# Side-chain swaps in a nanobody designed against CbiX

Target, the cobalamin biosynthesis protein CbiX from Myxococcia (possibly a single domain of it): MDNTALIVVDHGSRREASNAMLECLTGLVAKLSETRYHYVTYAHMELAPPTIDEAVQLCVEQGATKIVLALFFLGPGRHAREDIPRMAKEASEKYGVEVLVTAPLGTDERIARLLLQRAEEVLGGDGGDFIVC

Starting nanobody (VHH): QVQLVESGGGSAQPGGSLRLSCAVSGSISRIHTLGWFRQAPGKQRELVARIQVTFDVINYADSVKGRFTISRDNGWNTVYLQSNSLKPEDSAVYYCNVYVRLAGTGDVELYWGQGTQVTVSS

This is the structural model for those sequences.
């Protein structure tokens, strides 16, 4: 039986508020995933802990035998195409665990619908509140 | 610099109960995850119960679900494992495990306790 962990990954930021947003999003992912993953956590590619290396180590110590890096990146820039796959390969070799990388979010109907929802909110005068946990 | 103090292990009859405690202290700015793992002789270490504090998510191993309850004491950084309806198969060394952000450096670190023996007679 595979114990698969999920790591939500963004670029990382020197701004704590941006890093806190990833943590909050990861909490939503963890709740929505119910029992499908052995462990759900997050990592920043750079600029703030935990790093991808640290998060992979954590997942392995939590009992994971397979890890998925779920990219919170919009498009297929250099980080999504090159840097994160390289980091995943390095961590996989270092910790002896399979590390898979998703595509970035890209173009998806759910993202398009969210953009329309945000537009409707601001047109209705209610676009100033961010949902932060 | 982080210290874990485990207590509450010991011997029990089948059907009995034990309450394990793990007090976490040190220069910690945030506690992310608290948990209990166990390892029986000849077996791999396995998850028993975990609280992801930052997400308010609790997980239990299938083998203990409905019998064990993990909890924490707000403000005192203590995690508990209430272990009810104990079975001989629950005999193992139980380890406290914490994932924290350190004060000062901001580094994230994972710590393990020394372990406490739980023995359920057969």
């Amino acid at each position: 039986m595979d114990n698969t962990a999920l790591i939500v990954v963004d670029h990382g930021s020197r701004r704590e508020a941006s890093n806190a947003m990833l943590e909050c999003l990861t909490g939503l992912v963890a709740k929505l995933s119910e029992t499908r993953y052995h462990y759900v956590t997050y990592a920043h590619m750079e600029l703030a802990p935990p790093t991808i290396d640290e998060a992979v180590q954590l997942c392995v110590e939590q009992g994971a035998t397979k890890i998925v890096l779920a990219l919170f990146f919009l498009g297929p820039g250099r980080h999504a195409r090159e840097d994160i796959p390289r980091m995943a390969k390095e961590a996989s070799e270092k910790y002896g665990v399979e590390v898979l990388v998703t595509a970035p979010l890209g173009t998806d109907e759910r993202i398009a619908r969210l953009l329309l929802q945000r537009a409707e909110e601001v047109l209705g005068g209610d676009g100033g509140d961010f949902i932060v946990c | 610099q982080v210290q874990l103090v485990e207590s509450g292990g010991g011997s029990a009859q089948p059907g009995g109960s034990l309450r394990l405690s793990c007090a976490v202290s040190g220069s910690i700015s945030r506690i992310h995850t608290l948990g209990w793992f166990r390892q029986a002789p000849g077996k791999q270490r396995e998850l028993v119960a975990r609280i992801q504090v930052t997400f308010d998510v609790i997980n239990y191993a299938d083998s203990v679900k409905g019998r064990f309850t993990i909890s924490r004491d707000n403000g005192w950084n203590t995690v508990y494992l209430q272990s009810n309806s104990l079975k001989p198969e629950d005999s193992a060394v139980y380890y406290c495990n914490v994932y924290v952000r350190l004060a000062g450096t901001g580094d994230v670190e994972l710590y393990w306790g020394q372990g406490t023996q739980v023995t359920v007679s057969s």

The site combined a helical patch of the target (E23, T26, G27, K31), a strand (Y39 to Y42) with the preceding H38, the loop prolines P49 and P50, and another helical patch (L58, E61, Q62). The binder's CDR1 and CDR2 covered the first patch and the strand, while CDR3 and nearby framework residues covered the prolines and the second patch. Numbering is sequential along each chain and follows no antibody scheme.

All structures and binding effects described here were inferred by computation, and none was measured. Each variant was made from, and compared with, the best design at that point, called the template.

## The proline loop and the H38–Y39 segment

R101I, in CDR3, likely disfavored complex formation. The arginine had only grazed target P49, and the isoleucine kept no stable contact. So marginal a contact did not explain the loss, and the starting design remained the template.

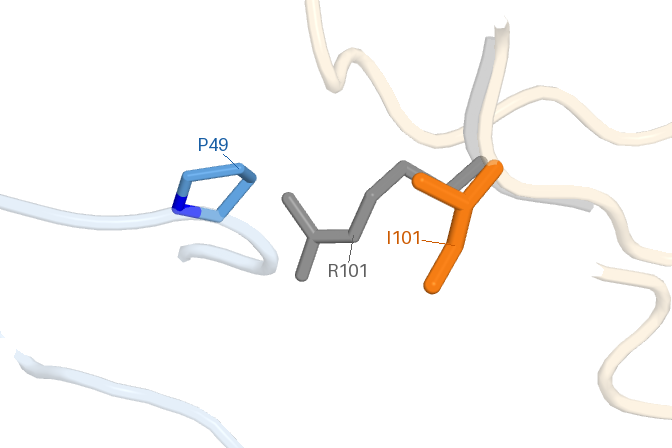
R101I beside target P49, with the old side chain in gray, the new one in orange and the target in blue. The close-ups each come from a single predicted structure, whose polar contacts are dashed; the discussion ignores those that don't recur across predictions.

With R50Q, in CDR2, predicted binding went down sharply. The arginine had hydrogen-bonded to the backbone of target H38 and to Q62 while lying against Y39, linking the start of the strand to a helix. The glutamine variant could not be placed reliably on the target, perhaps because a shorter, neutral side chain could not span these partners.

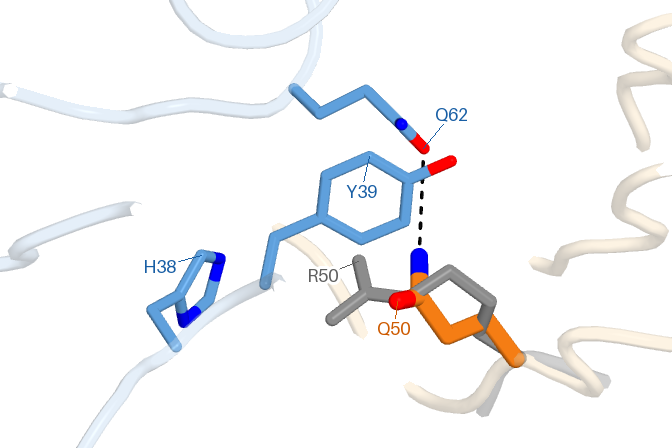
R50Q with target H38, Y39 and Q62.

## CDR3 at the L58 helix

Y99L was a probable impairment, and a large one. The binder's tyrosine had rested against target L58, and with leucine no dependable binding mode emerged. Hydrophobic character alone thus appeared insufficient, possibly because leucine lacks the reach and flat face of the ring.

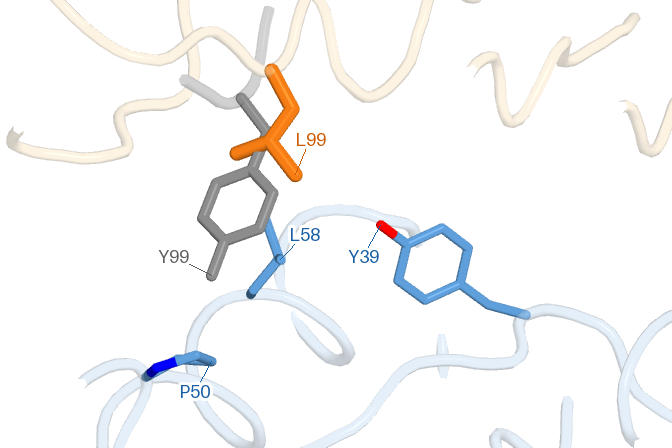
Y99L with target Y39, P50 and L58.

With Y99T, recognition of the target was predicted to deteriorate severely. The small, branched threonine also left the complex poorly defined, although it retained a hydroxyl. Both swaps suggested that packing on target L58 depended on a large aromatic side chain, and Y99 was kept.

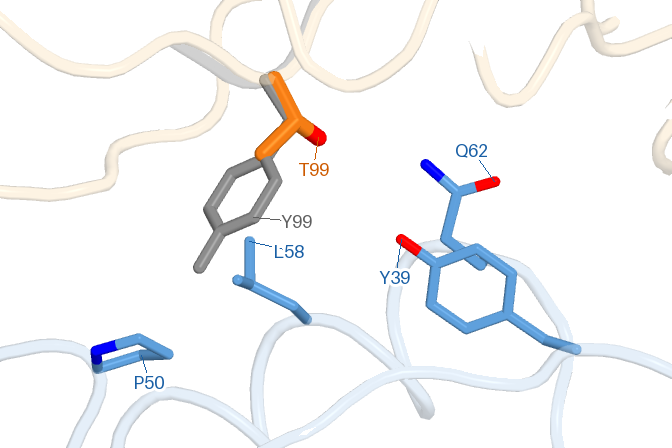
Y99T with target Y39, P50, L58 and Q62.

After L110G, the modelled affinity was much lower. This CDR3 leucine had packed against target L58 and E61, and the glycine variant had no well-determined position on the target. Removing the side chain presumably gave up nonpolar cover of the helix and may also have loosened the loop.

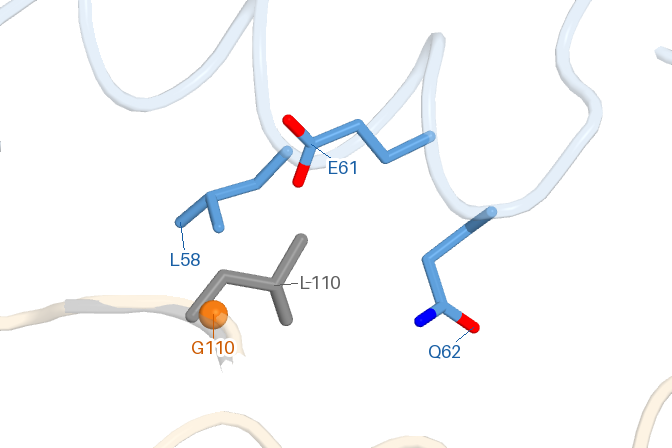
L110G with target L58, E61 and Q62.

## The Y39–Q62 region and P49

T33Q, in CDR1, likely favored complex formation by a wide margin. The threonine had hydrogen-bonded to target Y39. Glutamine kept that partner, packed against it as well and added a hydrogen bond to target Q62, while binder F55 gained contact with target T41. The longer side chain, whose amide can both donate and accept hydrogen bonds, appeared suited to joining strand and helix. This variant became the template.

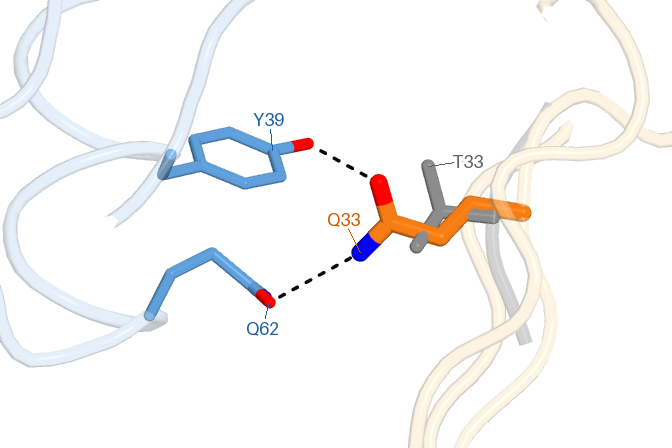
T33Q with target Y39 and Q62.

With G106A, in CDR3, computed binding went down. Alanine packed against target P49, which glycine had only brushed, but binder F55 lost its contact with target T41. The added methyl group may have restricted the loop or nudged the binder enough to outweigh the local gain. The template kept G106.

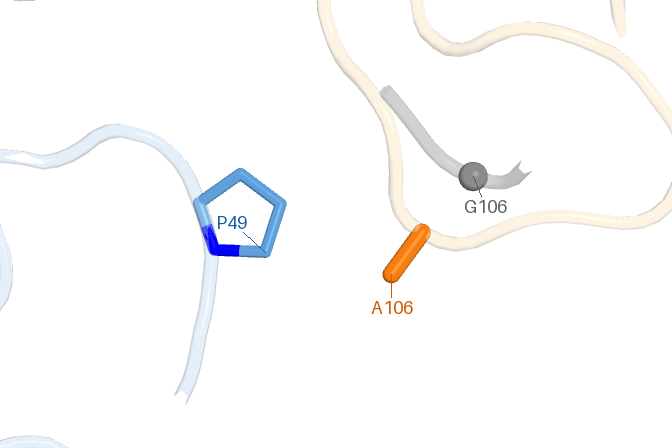
G106A beside target P49.

R50N was a probable impairment of large size. In the template, the arginine still joined the target's H38 backbone, Y39 and Q62, whereas the asparagine variant yielded no trustworthy arrangement of the complex. As with glutamine, a neutral amide seemed unable to replace it, even with binder Q33 now reaching Y39 and Q62.

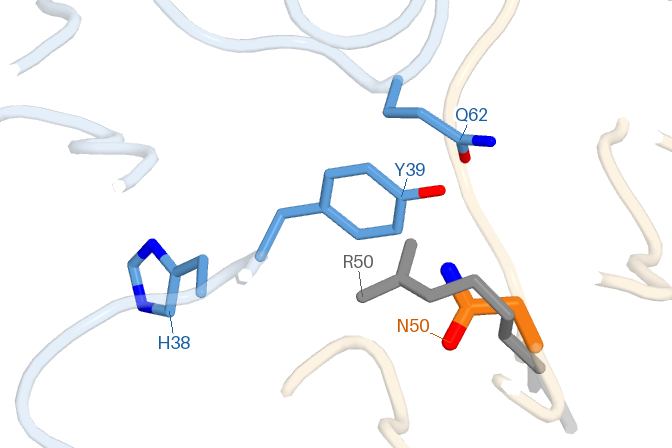
R50N with target H38, Y39 and Q62.

With Q33R, recognition was expected to deteriorate greatly. Glutamine had hydrogen-bonded to target Y39 and Q62, and the arginine variant could not be positioned with confidence. Length alone therefore did not seem to account for the advantage over threonine. Arginine may have been too large, or its charge unwelcome near binder R50, which shared those partners.

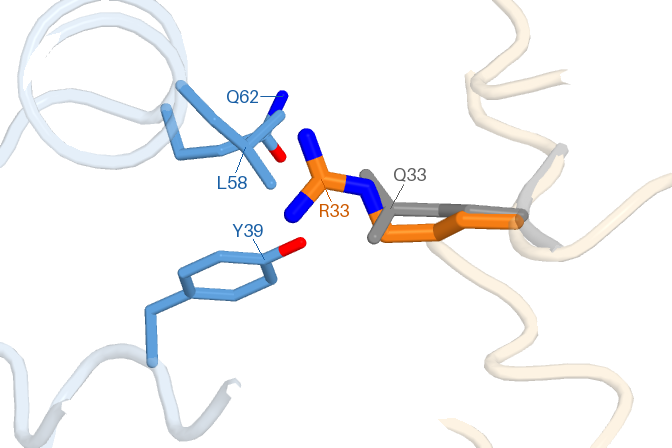
Q33R laid onto the template's pose, with target Y39, L58 and Q62.

After R50S, the predicted affinity was far lower. Serine held none of the arginine's contacts, and the binder shifted on the target. Binder H32 gained a hydrogen bond and packing with target Y42, and binder F55 exchanged target T26 for L28. Meanwhile, target Y39 lost its hydrogen bond from binder Q33 and its packing with binder Q52. All the replacements at position 50 were shorter and uncharged, which suggested that arginine's reach and guanidinium group held the binder in register.

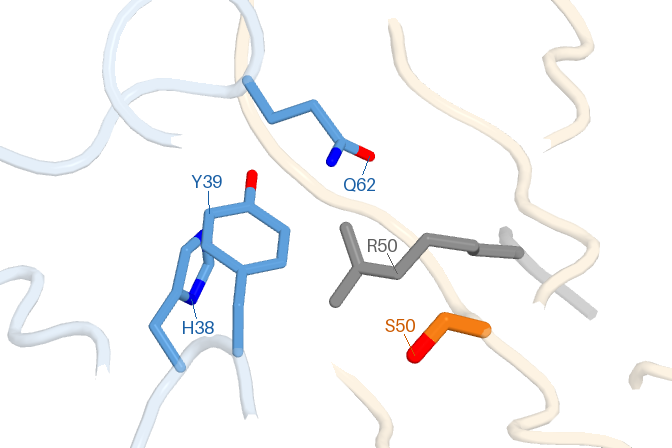
R50S with target H38, Y39 and Q62.

N97L, in CDR3, likely disfavored complex formation strongly. Asparagine had hydrogen-bonded to target Q62, whereas leucine merely lay against it. The two side chains are similar in shape, so the cost plausibly came from depriving the target's amide of a polar partner. The template still carried T33Q alone.

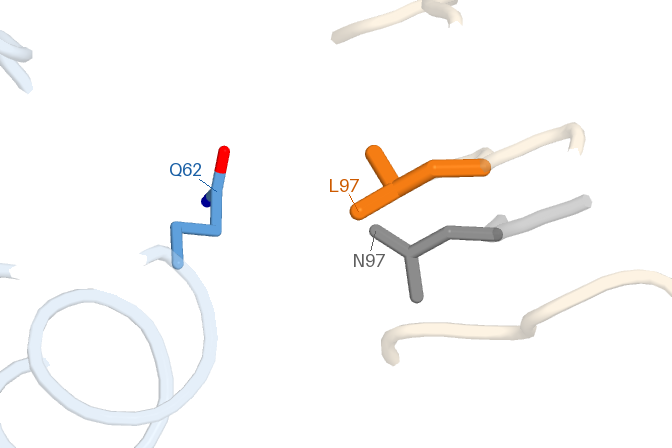
N97L beside target Q62.

## CDR2 at K31 and the strand

With D56Y, expected binding went down steeply. The aspartate had made only glancing contact with target K31, and the tyrosine found no lasting partner, although binder T54 gained a hydrogen bond to target E23. These contacts did not explain so large a drop. Loss of a negative charge near the lysine was one possible cause.

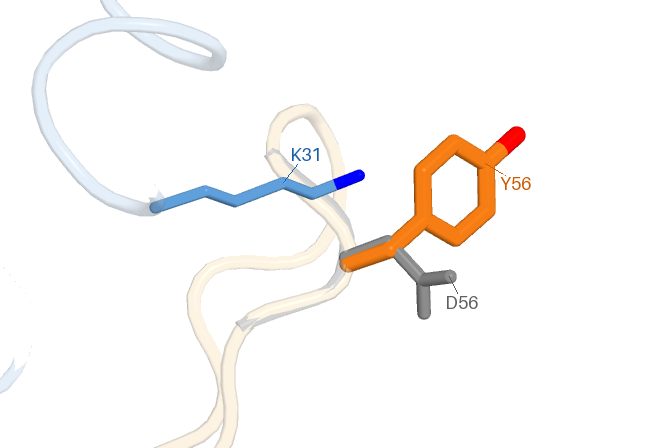
D56Y beside target K31.

Q52W was probably a major impairment. The binder's glutamine had lain against target Y39 and hydrogen-bonded to the backbone of V40, and with tryptophan the placement of the binder became uncertain. A bulky, rigid indole may have been unable to meet the strand backbone in the same way.

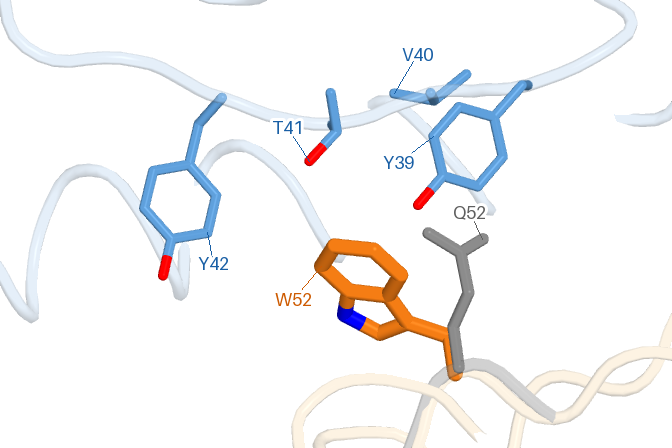
Q52W laid onto the template's pose, with target Y39, V40, T41 and Y42.

With Q52I, recognition was also predicted to deteriorate sharply, and again no reliable complex emerged. Isoleucine is much smaller than tryptophan, so bulk alone was an unlikely common cause. Loss of the amide that bonded to the backbone of target V40 fitted both results, and Q52 was retained.

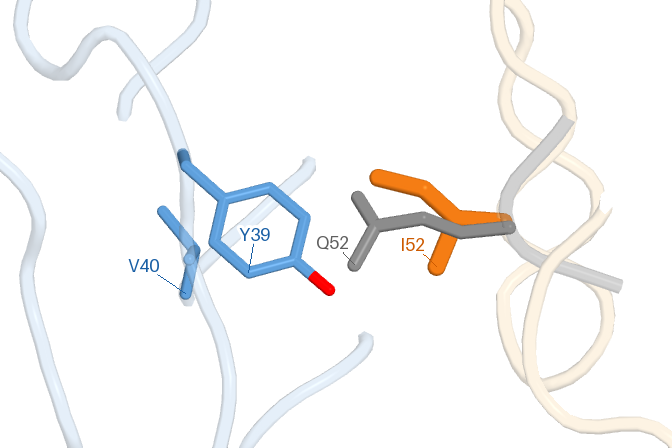
Q52I laid onto the template's pose, with target Y39 and V40.

## CDR3 at P49 and P50

After V108F, the modelled affinity was higher. Phenylalanine packed against target P49 and P50, as valine had, and framework residue R45 of the binder gained a salt bridge with target E61. Aromatic rings stack well on prolines, so a broader contact may have helped, though its share could not be separated from that of the salt bridge. The swap was carried forward.

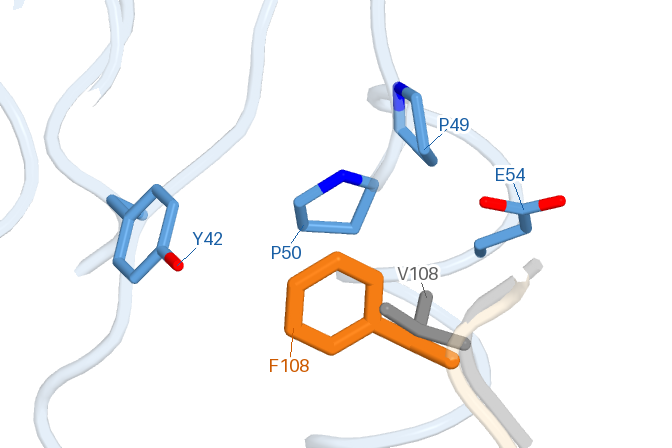
V108F with target Y42, P49, P50 and E54.

## The interface as a whole

The best design overall was T33Q/V108F, which was predicted to bind far better than the starting nanobody. Its interface was modelled with confidence and also showed binder L47 against target H38 and a salt bridge from binder R101 to target E16.

Final sequence: QVQLVESGGGSAQPGGSLRLSCAVSGSISRIHQLGWFRQAPGKQRELVARIQVTFDVINYADSVKGRFTISRDNGWNTVYLQSNSLKPEDSAVYYCNVYVRLAGTGDFELYWGQGTQVTVSS

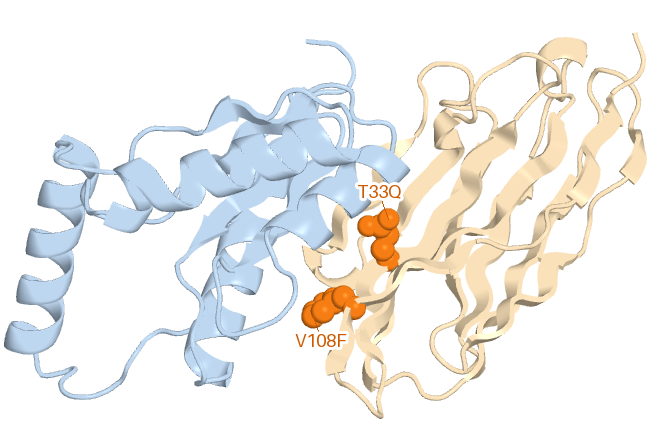
The final complex, with the target in pale blue, the binder in pale orange and the side chains of Q33 and F108 as orange spheres.

The predictions favored a polar network around target Y39, Q62 and the neighboring strand backbone, supplied by glutamine at binder position 33, arginine at 50, glutamine at 52 and asparagine at 97. Beside it they favored substantial packing groups: tyrosine at 99 and leucine at 110 against target L58, and phenylalanine at 108 over the prolines. Binder R30 and F55 engaged the target's E23 helix in the models but were never varied.

The predictions argued against shorter neutral residues at binder position 50, arginine at 33, hydrophobic replacements for the amides at 52 and 97, and smaller side chains at 99 and 110. They also favored keeping D56, R101 and G106, where sparse contact with the target did not make a swap harmless.